# Mutating an antibody Fv against a ketosteroid isomerase-like protein

A loop tyrosine stood out in the chosen site on the target, a ketosteroid isomerase-like protein from Phyllobacterium. A glycine, a glutamate and a lysine followed it in sequence, and nearby strand, helix and loop residues completed the surface.

Target sequence: MTTASDTIDVAAIEQCEERLRLAMLAGDVEALKKLLAEDLTFIDHQGRRVDKAADLEIYRNGVLEFMNIEVLDRVIKPLDNVALVSLRARVTGTYYGEKFSEKLAYTRVWSRKSNAWTVISVHCSRITM

Starting Fv: VH: QVQLQESGPGLVKPSETLSLTCTVSGFSVKDFYWHWVRQAPGKGLEWLGVIIKKGITKYNTPFTSRLTISVDTSKNQFSLKLSSVTAADTAVYYCARSSQNTAFHWGQGTLVTVSS VL: EIVLTQSPDFQSVTPKEKVTITCRASQSVETSLHWYQQKPDQSPKLLIKHASILYSGIPSRFSGSGSGTDFTLTINSLEAEDAATYYCQQSDSSHYTFGQGTKLEIK

A model of the two together, with the target as the first chain:
Amino acid sequence: MTTASDTIDVAAIEQCEERLRLAMLAGDVEALKKLLAEDLTFIDHQGRRVDKAADLEIYRNGVLEFMNIEVLDRVIKPLDNVALVSLRARVTGTYYGEKFSEKLAYTRVWSRKSNAWTVISVHCSRITM
Amino acid sequence: QVQLQESGPGLVKPSETLSLTCTVSGFSVKDFYWHWVRQAPGKGLEWLGVIIKKGITKYNTPFTSRLTISVDTSKNQFSLKLSSVTAADTAVYYCARSSQNTAFHWGQGTLVTVSS
Amino acid sequence: EIVLTQSPDFQSVTPKEKVTITCRASQSVETSLHWYQQKPDQSPKLLIKHASILYSGIPSRFSGSGSGTDFTLTINSLEAEDAATYYCQQSDSSHYTFGQGTKLEIK
């Protein structure tokens, strides 16, 4: 059952997701700091556990540089002050200087505190064809 | 925090070899693409060459006979040698980092004057 | 060799005006085209990467567009600090090239 509140939260999360995508593309560490929770838990596509500081550092150092992030599909499930995002994306970029092209599946959990949405949890896996 | 710093003599005599070193911090020189670019006074940017992993190099065509780019992994540096210089080689020399198909991240630049 | 031709070579512009600089490649570079700003006695500064991605810390008045052979750098509402020389650069091949530069002056 969808309410007016759920509809508003979906639009807000779509904006947050786009801000996150653009920050990742730009390597915008200051924007990423604002979008990621201090207690972020992140499991990357290799199964490694990454905290906020480690995630920001790979952008700051240019270890990870995205060339393109194309969202293939996205489902947003608002749950009051939390939103679950399930998406698939085609990503290209470089890692330690070498080009990559991958399809990735993400589950992201956004949490609202003090009228600001931040990502508290991310699980990422590689989509194989 | 400076990640790339050029060093070397600012004055080189004609017919001698121009030698510069770029010190890399925050990254291993074994990773990424490492470039030299120069800019003559009042002129545009001219790409000289690149060195990548395992010492593979690519040089801009006019420089293939005079240019050597090398890496020293123990000092985390890469270097440029340009032989048989003339006044036309007077320029600001930049080192730069890139990844495959990406933009350059530039060092500070160092002026080298070729003069008697 | 991929030749990059910028237009114009030079432009005198009034603050707050919109400025457009173009870069044309002699063959397709897809989106491997980048824009730099260079002020006197300074290193080039990355503005736009991969044709349209605004680099971190660069003001939003800068934007880039294009793919293939035709690319545009746009400065909306020019500011005095934007007086500089602008270069496009391609990274599609292992033989990297730069445009000849576009010098912007404030008047």
């Amino acid at each position: 059952m969808t309410t007016a509140s759920d509809t508003i939260d979906v639009a807000a999360i779509e904006q947050c997701e786009e801000r996150l995508r653009l920050a990742m593309l730009a390597g915008d560490v200051e924007a990423l700091k604002k979008l990621l929770a201090e207690d972020l838990t992140f499991i990357d596509h290799q199964g490694r556990r990454v905290d906020k500081a480690a995630d920001l550092e790979i952008y700051r150092n240019g270890v990870l540089e995205f060339m393109n992030i194309e969202v293939l599909d996205r489902v947003i499930k608002p749950l009051d002050n939390v939103a679950l995002v399930s998406l698939r994306a085609r990503v290209t970029g470089t890692y330690y200087g070498e080009k990559f092209s991958e399809k990735l599946a993400y589950t992201r959990v956004w949490s609202r505190k003090s009228n600001a949405w931040t990502v508290i949890s991310v699980h990422c896996s590689r989509i194989t064809m | 925090q400076v990640q790339l710093q050029e060093s070397g003599p600012g004055l080189v005599k004609p017919s001698e070899t121009l030698s510069l070193t770029c010190t890399v911090s925050g990254f291993s020189v074994k990773d990424f693409y490492w470039h030299w670019v120069r800019q003559a006074p009042g002129k545009g940017l001219e790409w000289l060459g690149v060195i990548i992993k395992k010492g593979i190099t690519k040089y801009n065509t006019p420089f293939t006979s005079r240019l050597t780019i090398s890496v020293d992994t123990s000092k985390n540096q890469f270097s440029l040698k340009l032989s048989s210089v003339t006044a036309a080689d007077t320029a600001v020399y930049y080192c730069a980092r890139s990844s495959q198909n990406t933009a350059f991240h530039w060092g500070q630049g160092t002026l080298v004057t070729v003069s008697s | 060799e991929i030749v990059l031709t910028q237009s114009p070579d030079f432009q005198s512009v009034t603050p707050k005006e919109k400025v457009t600089i173009t870069c044309r490649a002699s063959q397709s570079v897809e989106t491997s085209l980048h824009w730099y700003q260079q002020k006197p006695d300074q290193s080039p500064k990355l503005l736009i990467k991969h044709a349209s991605i605004l680099y971190s810390g660069i003001p939003s008045r800068f934007s880039g567009s294009g793919s293939g052979t035709d690319f545009t750098l746009t400065i909306n509402s020019l500011e005095a600090e934007d007086a500089a020389t602008y270069y496009c650069q391609q990274s599609d091949s292992s033989h990297y090239t730069f445009g000849q530069g576009t010098k912007l002056e404030i008047k």

HC and LC mark the binder's heavy and light chains, each numbered sequentially. At the start, CDR-H1 lay against target Tyr96, HC Lys53 formed a salt bridge with target Glu98, and CDR-H3 met target Gly97 and Lys99. CDR-L2 covered target Leu25, Ala26, Asp28 and Met67. Every structure and effect here was computed, and none was measured.

## Round 1: HC glutamine 100 to serine

The HC glutamine 100 to serine change was predicted to hurt binding badly. This CDR-H3 glutamine had paired backbones with target Gly97, rested on target Lys99 and hydrogen-bonded to that lysine's backbone. Serine may have been too short to keep this arrangement, though the variant gave no reliable complex to inspect. The start remained the running best.

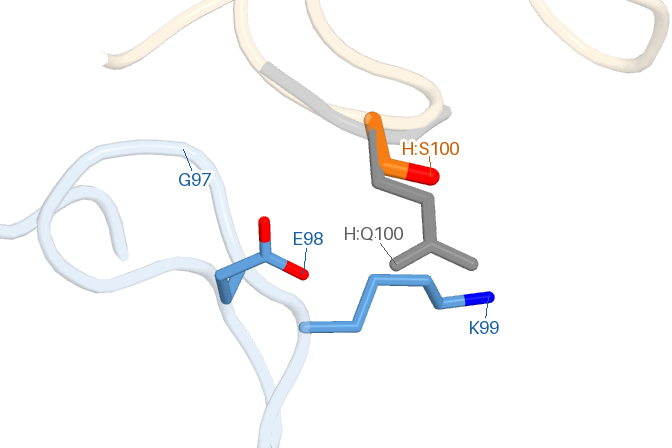
HC glutamine 100 (gray) to serine (orange), with target Gly97, Glu98 and Lys99 in blue. Here and below, any dashes link polar atoms that lie close in one sampled model; some don't hold up in repeat predictions, and the text doesn't count them.

## Round 2: HC serine 99 to asparagine

For HC serine 99 to asparagine, the computed consequence for complex formation was a loss. The serine, in CDR-H3, had hydrogen-bonded to target Thr94 and sat against both it and target Gly97. The mutant's placement was uncertain, so crowding by the larger amide was only an inference. The mutation was dropped.

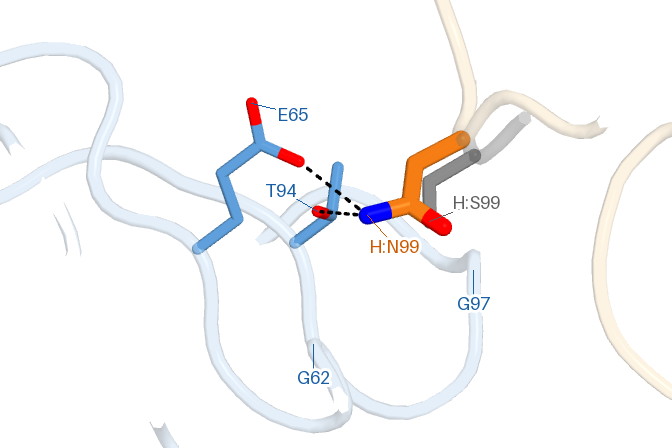
HC serine 99 to asparagine, with target Gly62, Glu65, Thr94 and Gly97.

## Round 3: HC arginine 97 to leucine

After HC arginine 97 to leucine, the binder was expected to show a large loss in affinity relative to the running best. At the base of CDR-H3, the arginine had only grazed target Asn61, Gly62 and Glu65, hardly enough to explain this. Leucine, which gave no dependable binding geometry, perhaps suited these polar surroundings poorly. Arginine stayed.

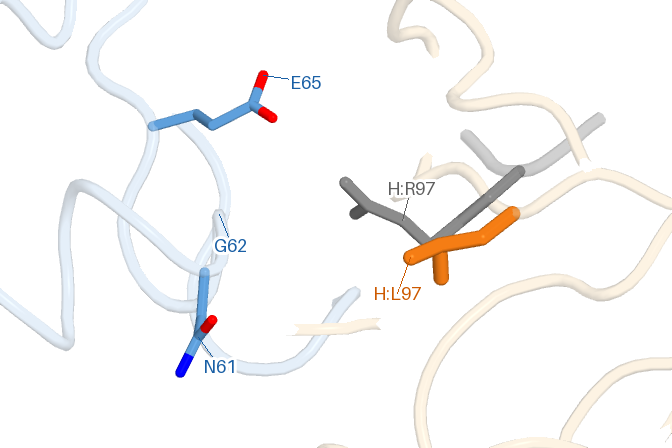
HC arginine 97 to leucine, with target Asn61, Gly62 and Glu65.

## Round 4: LC tyrosine 55 to methionine

Changing LC tyrosine 55 to methionine helped predicted binding. Old and new side chains alike merely brushed target Ala26 from CDR-L2. Elsewhere, hydrogen bonds appeared from HC Arg97 to the backbone of target Asn61 and from LC Ser56 to target Asp28. The slimmer, flexible methionine may have let nearby residues settle. It joined the running best.

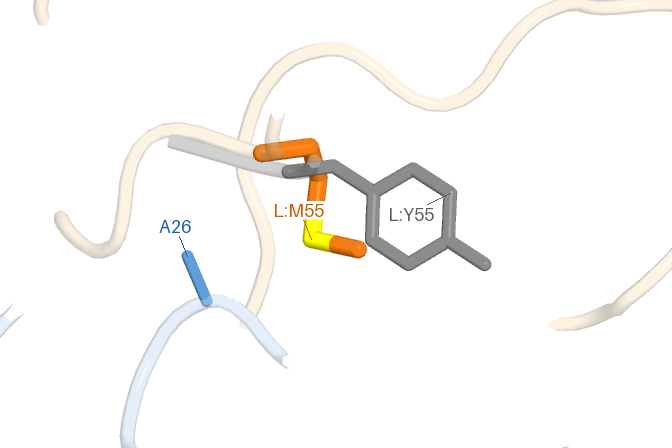
LC tyrosine 55 to methionine, with target Ala26.

## Round 5: LC lysine 49 to leucine

LC lysine 49 to leucine brought a large loss in modelled complex formation. In the running best, this framework lysine hydrogen-bonded to the backbone of target Leu25 and Phe66. A leucine side chain cannot donate to backbone carbonyls, which probably explained why the mutant could not be placed with confidence. Lysine was retained.

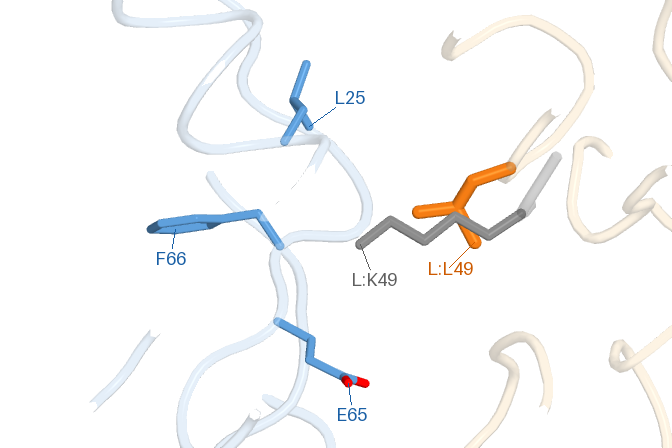
LC lysine 49 to leucine, with target Leu25, Glu65 and Phe66.

## Round 6: HC serine 99 to glycine

After HC serine 99 to glycine, the binder showed a predicted gain in affinity over the running best. Glycine gave up the hydrogen bond to target Thr94 and scarcely met target Gly97, and HC Gln100 lost its bond to the target Lys99 backbone. In exchange, HC Phe32 paired backbones with target Tyr96, and HC Thr102 settled on target Thr94. Taken with the asparagine result, this suggested that room or flexibility mattered more here than a polar side chain. Glycine was carried forward.

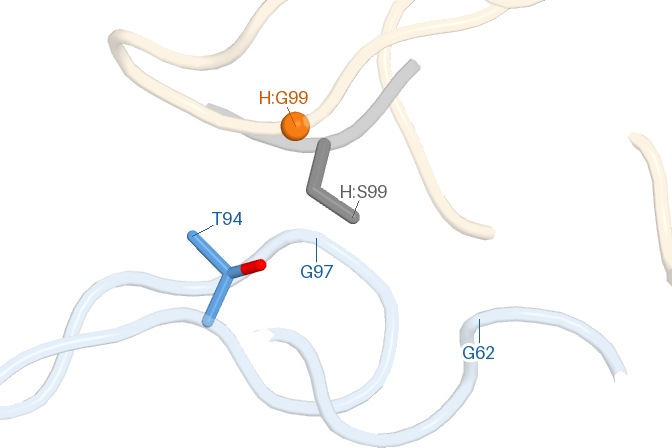
HC serine 99 to glycine, with target Gly62, Thr94 and Gly97.

## Round 7: HC glutamine 100 to valine

The HC glutamine 100 to valine change sharply hurt computed binding. Valine kept both the backbone pairing with target Gly97 and the packing against target Lys99, so the contacts did not explain the drop. A short, branched side chain may have replaced glutamine's reach and polar tip poorly. Glutamine stayed.

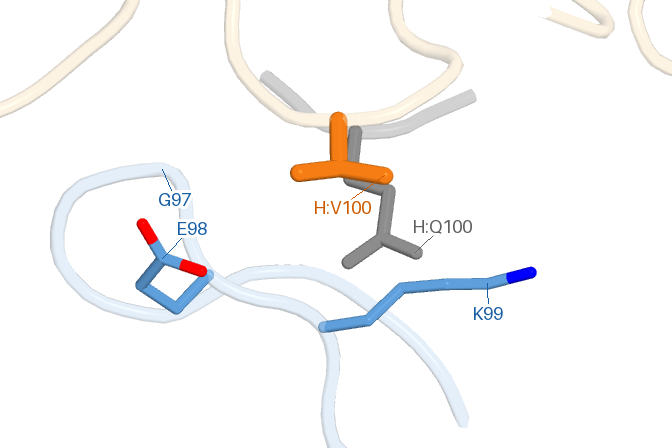
HC glutamine 100 to valine, with target Gly97, Glu98 and Lys99.

## Round 8: HC arginine 97 to asparagine

HC arginine 97 to asparagine made essentially no difference to predicted complex formation. The arginine had by now formed a salt bridge with target Glu65, whereas asparagine held no lasting contact. Target Glu65 also lost its hydrogen bond with HC His105, but gained a salt bridge with LC Lys49 and packing from HC Thr102. HC Phe27 reached target Gly62, while HC Phe32 lost its backbone bond to target Tyr96.

These exchanges seemed to cancel. Given leucine's result in an earlier background, polarity may have mattered more than charge. The running best kept arginine.

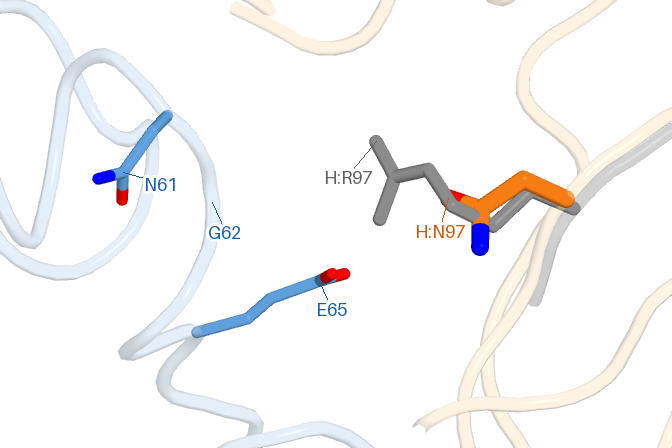
HC arginine 97 to asparagine, with target Asn61, Gly62 and Glu65.

## Round 9: HC aspartate 31 to tyrosine

After HC aspartate 31 to tyrosine, the binder was expected to gain affinity over the running best. Both residues lay against target Tyr96 from CDR-H1, but a ring plausibly offered it a better surface than a small carboxylate did. HC Gln1 came to rest on target Arg60, and HC Gln100 regained its bond to the target Lys99 backbone, although HC Phe32 lost its backbone pairing with target Tyr96. Tyrosine was adopted.

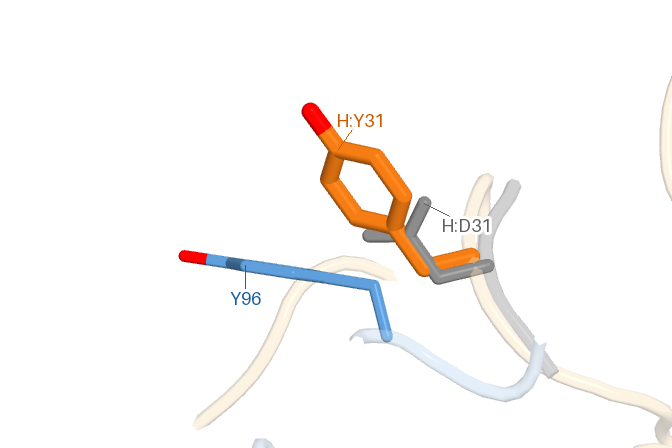
HC aspartate 31 to tyrosine, with target Tyr96.

## Round 10: HC asparagine 101 to tryptophan

The HC asparagine 101 to tryptophan change was predicted to hurt binding. This CDR-H3 asparagine had both leaned on target Lys99 and hydrogen-bonded to it. Tryptophan kept only the packing, and HC Gln1 parted from target Arg60. The bulky indole may have been hard to accommodate beside the lysine. It was set aside.

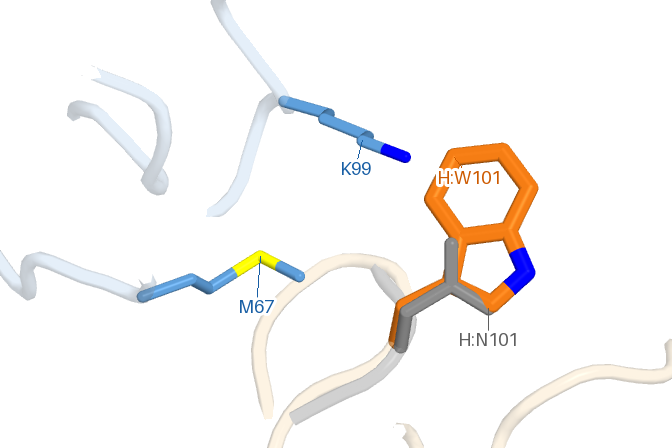
HC asparagine 101 to tryptophan, with target Met67 and Lys99.

## Round 11: HC threonine 102 to serine

For HC threonine 102 to serine, the computed consequence for complex formation was negligible. Threonine had rested on target Thr94 from CDR-H3, while serine only skimmed target Glu65, Met67 and Thr94. The packing afforded by the extra methyl group apparently counted for little. Threonine remained in the running best.

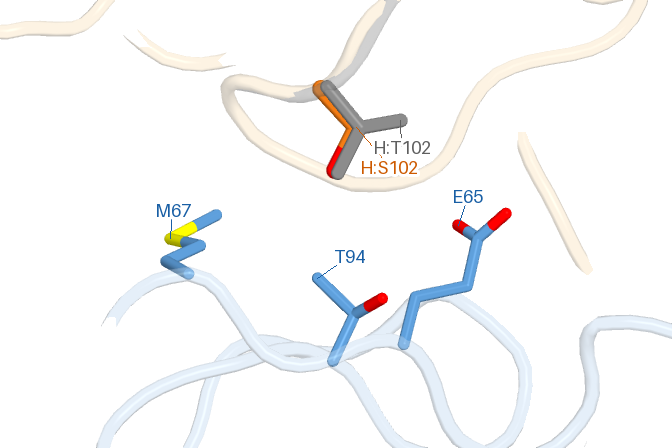
HC threonine 102 to serine, with target Glu65, Met67 and Thr94.

## Round 12: HC glutamine 100 to leucine

After HC glutamine 100 to leucine, modelled affinity fell relative to the running best. Leucine preserved the backbone pairing with target Gly97 and lay along target Lys99, but lost the hydrogen bond to that lysine's backbone. With serine and valine also unfavorable, the position seemed to need length and polarity together. Glutamine was kept.

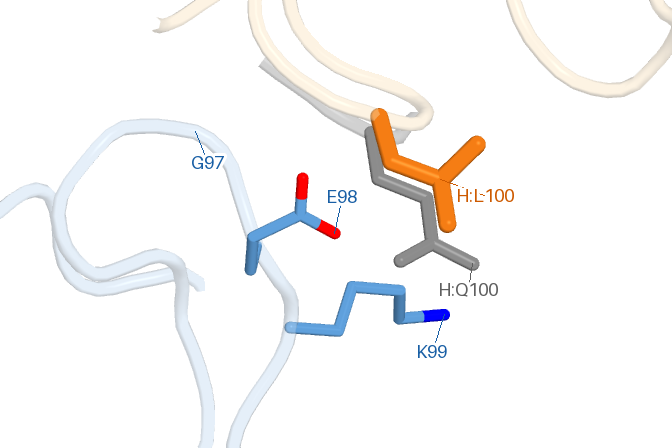
HC glutamine 100 to leucine, with target Gly97, Glu98 and Lys99.

## Round 13: HC asparagine 101 to glycine

The HC asparagine 101 to glycine change was neutral for predicted binding. The hydrogen bond and packing with target Lys99 gave way to faint contact with it and target Met67, and HC Gln1 left target Arg60. Meanwhile target Glu65 gained packing from HC Thr102 and a salt bridge with LC Lys49, possibly compensating. This pointed to bulk, more than a missing bond, as tryptophan's problem. Asparagine stayed.

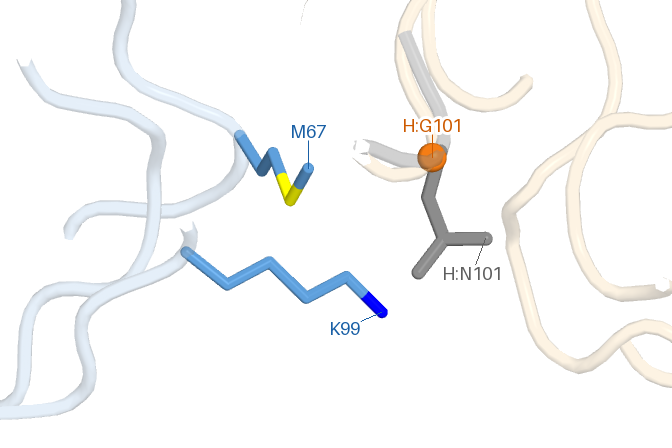
HC asparagine 101 to glycine, with target Met67 and Lys99.

## Round 14: HC phenylalanine 27 to histidine

HC phenylalanine 27 to histidine left modelled complex formation about the same. The CDR-H1 phenylalanine had touched target Asn61, Val63 and Tyr96, and histidine let go of only Asn61. A smaller, more polar ring evidently sufficed to cover the valine and tyrosine. The mutation was not carried forward.

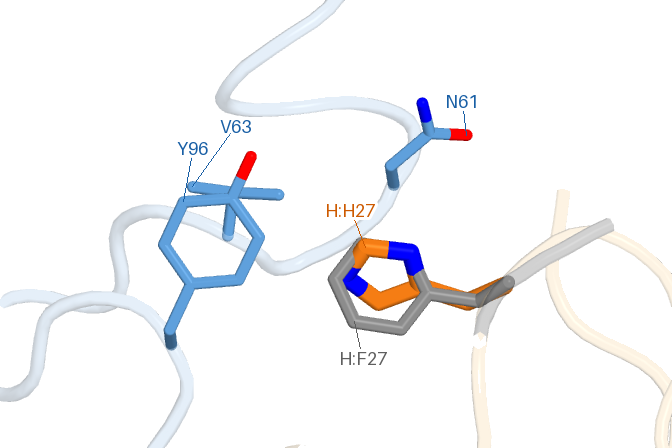
HC phenylalanine 27 to histidine, with target Asn61, Val63 and Tyr96.

## Round 15: LC histidine 50 to methionine

After LC histidine 50 to methionine, the binder was expected to roughly match the running best in affinity. Either side chain sat against target Met67 from CDR-L2, although the mutant lost the contact between HC Val2 and target Asn61. Covering the target's methionine did not appear to require a ring. Histidine was retained.

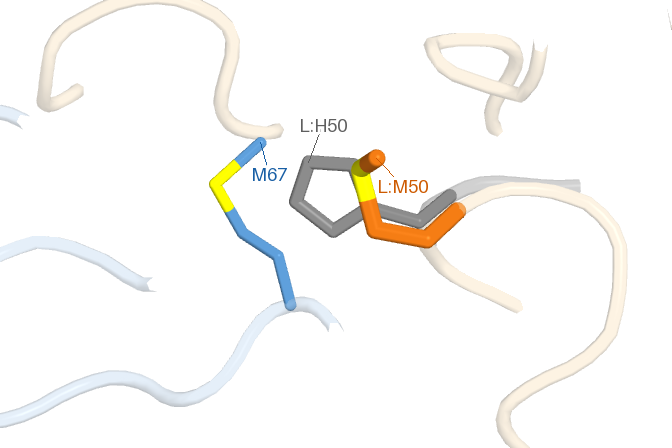
LC histidine 50 to methionine, with target Met67.

## Round 16: LC serine 56 to threonine

Changing LC serine 56 to threonine was neutral for computed binding. Both small hydroxyl residues rested against target Asp28 from CDR-L2. The added methyl group seemed to be tolerated without finding a new partner. The running best kept serine.

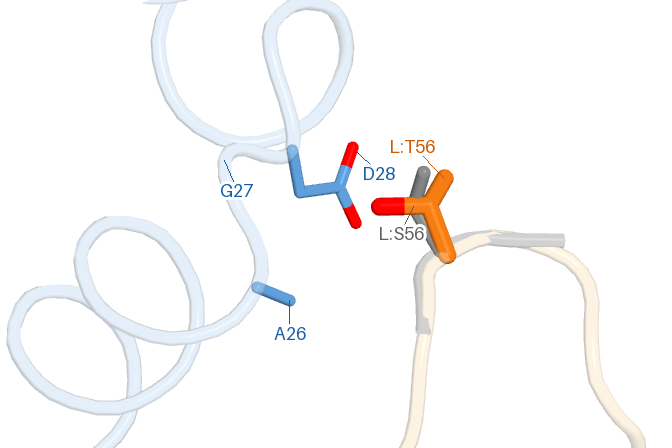
LC serine 56 to threonine, with target Ala26, Gly27 and Asp28.

## Round 17: HC tyrosine 31 to phenylalanine

HC tyrosine 31 to phenylalanine had no clear consequence for predicted complex formation. Phenylalanine lay against target Tyr96 as tyrosine had, suggesting that the advantage over aspartate came from the ring and did not need the hydroxyl. Tyrosine stayed.

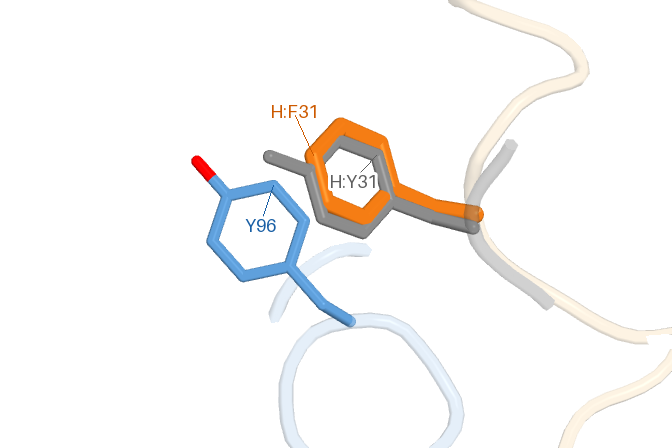
HC tyrosine 31 to phenylalanine, with target Tyr96.

## The overall best design

The best design combined LC tyrosine 55 to methionine, HC serine 99 to glycine and HC aspartate 31 to tyrosine. Its predicted binding was far better than the start's, and its interface was modelled with confidence.

Final Fv: VH: QVQLQESGPGLVKPSETLSLTCTVSGFSVKYFYWHWVRQAPGKGLEWLGVIIKKGITKYNTPFTSRLTISVDTSKNQFSLKLSSVTAADTAVYYCARSGQNTAFHWGQGTLVTVSS VL: EIVLTQSPDFQSVTPKEKVTITCRASQSVETSLHWYQQKPDQSPKLLIKHASILMSGIPSRFSGSGSGTDFTLTINSLEAEDAATYYCQQSDSSHYTFGQGTKLEIK

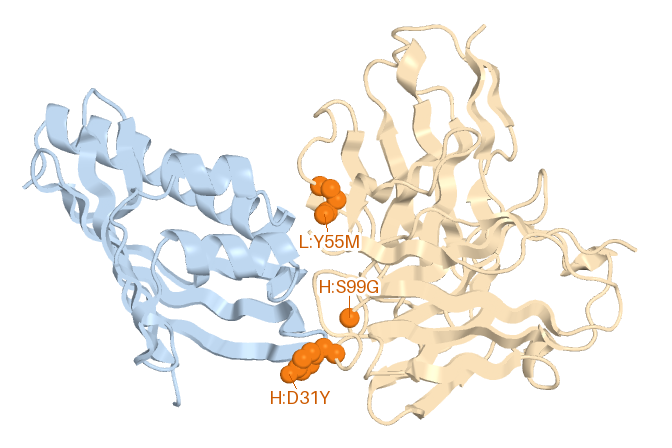
The whole final complex, with the target pale blue, the binder pale orange and the side chains that differ from the start as orange spheres.

## What this target wants from a binder

The predictions favored aromatic cover around target Tyr96, supplied by HC Phe27, Tyr31 and Phe32. Histidine served about equally at HC 27, as did phenylalanine at HC 31. They also favored hydrogen bonds to the target's backbone, with a long, polar glutamine at HC 100 meeting target Gly97 and Lys99, and a lysine at LC 49 reaching target Leu25 and Phe66. The salt bridge from HC Lys53 to target Glu98 was present at the start and the end, but was never tested.

Around these anchors, the models preferred glycine at HC 99, a polar residue at HC 97 and methionine over tyrosine at LC 55, probably in part through effects on neighboring contacts. They tolerated glycine at HC 101, serine at HC 102, methionine at LC 50 and threonine at LC 56. They counted against shortening HC Gln100 or making it hydrophobic, placing leucine at HC 97 or LC 49, and adding bulk at HC 99 or HC 101.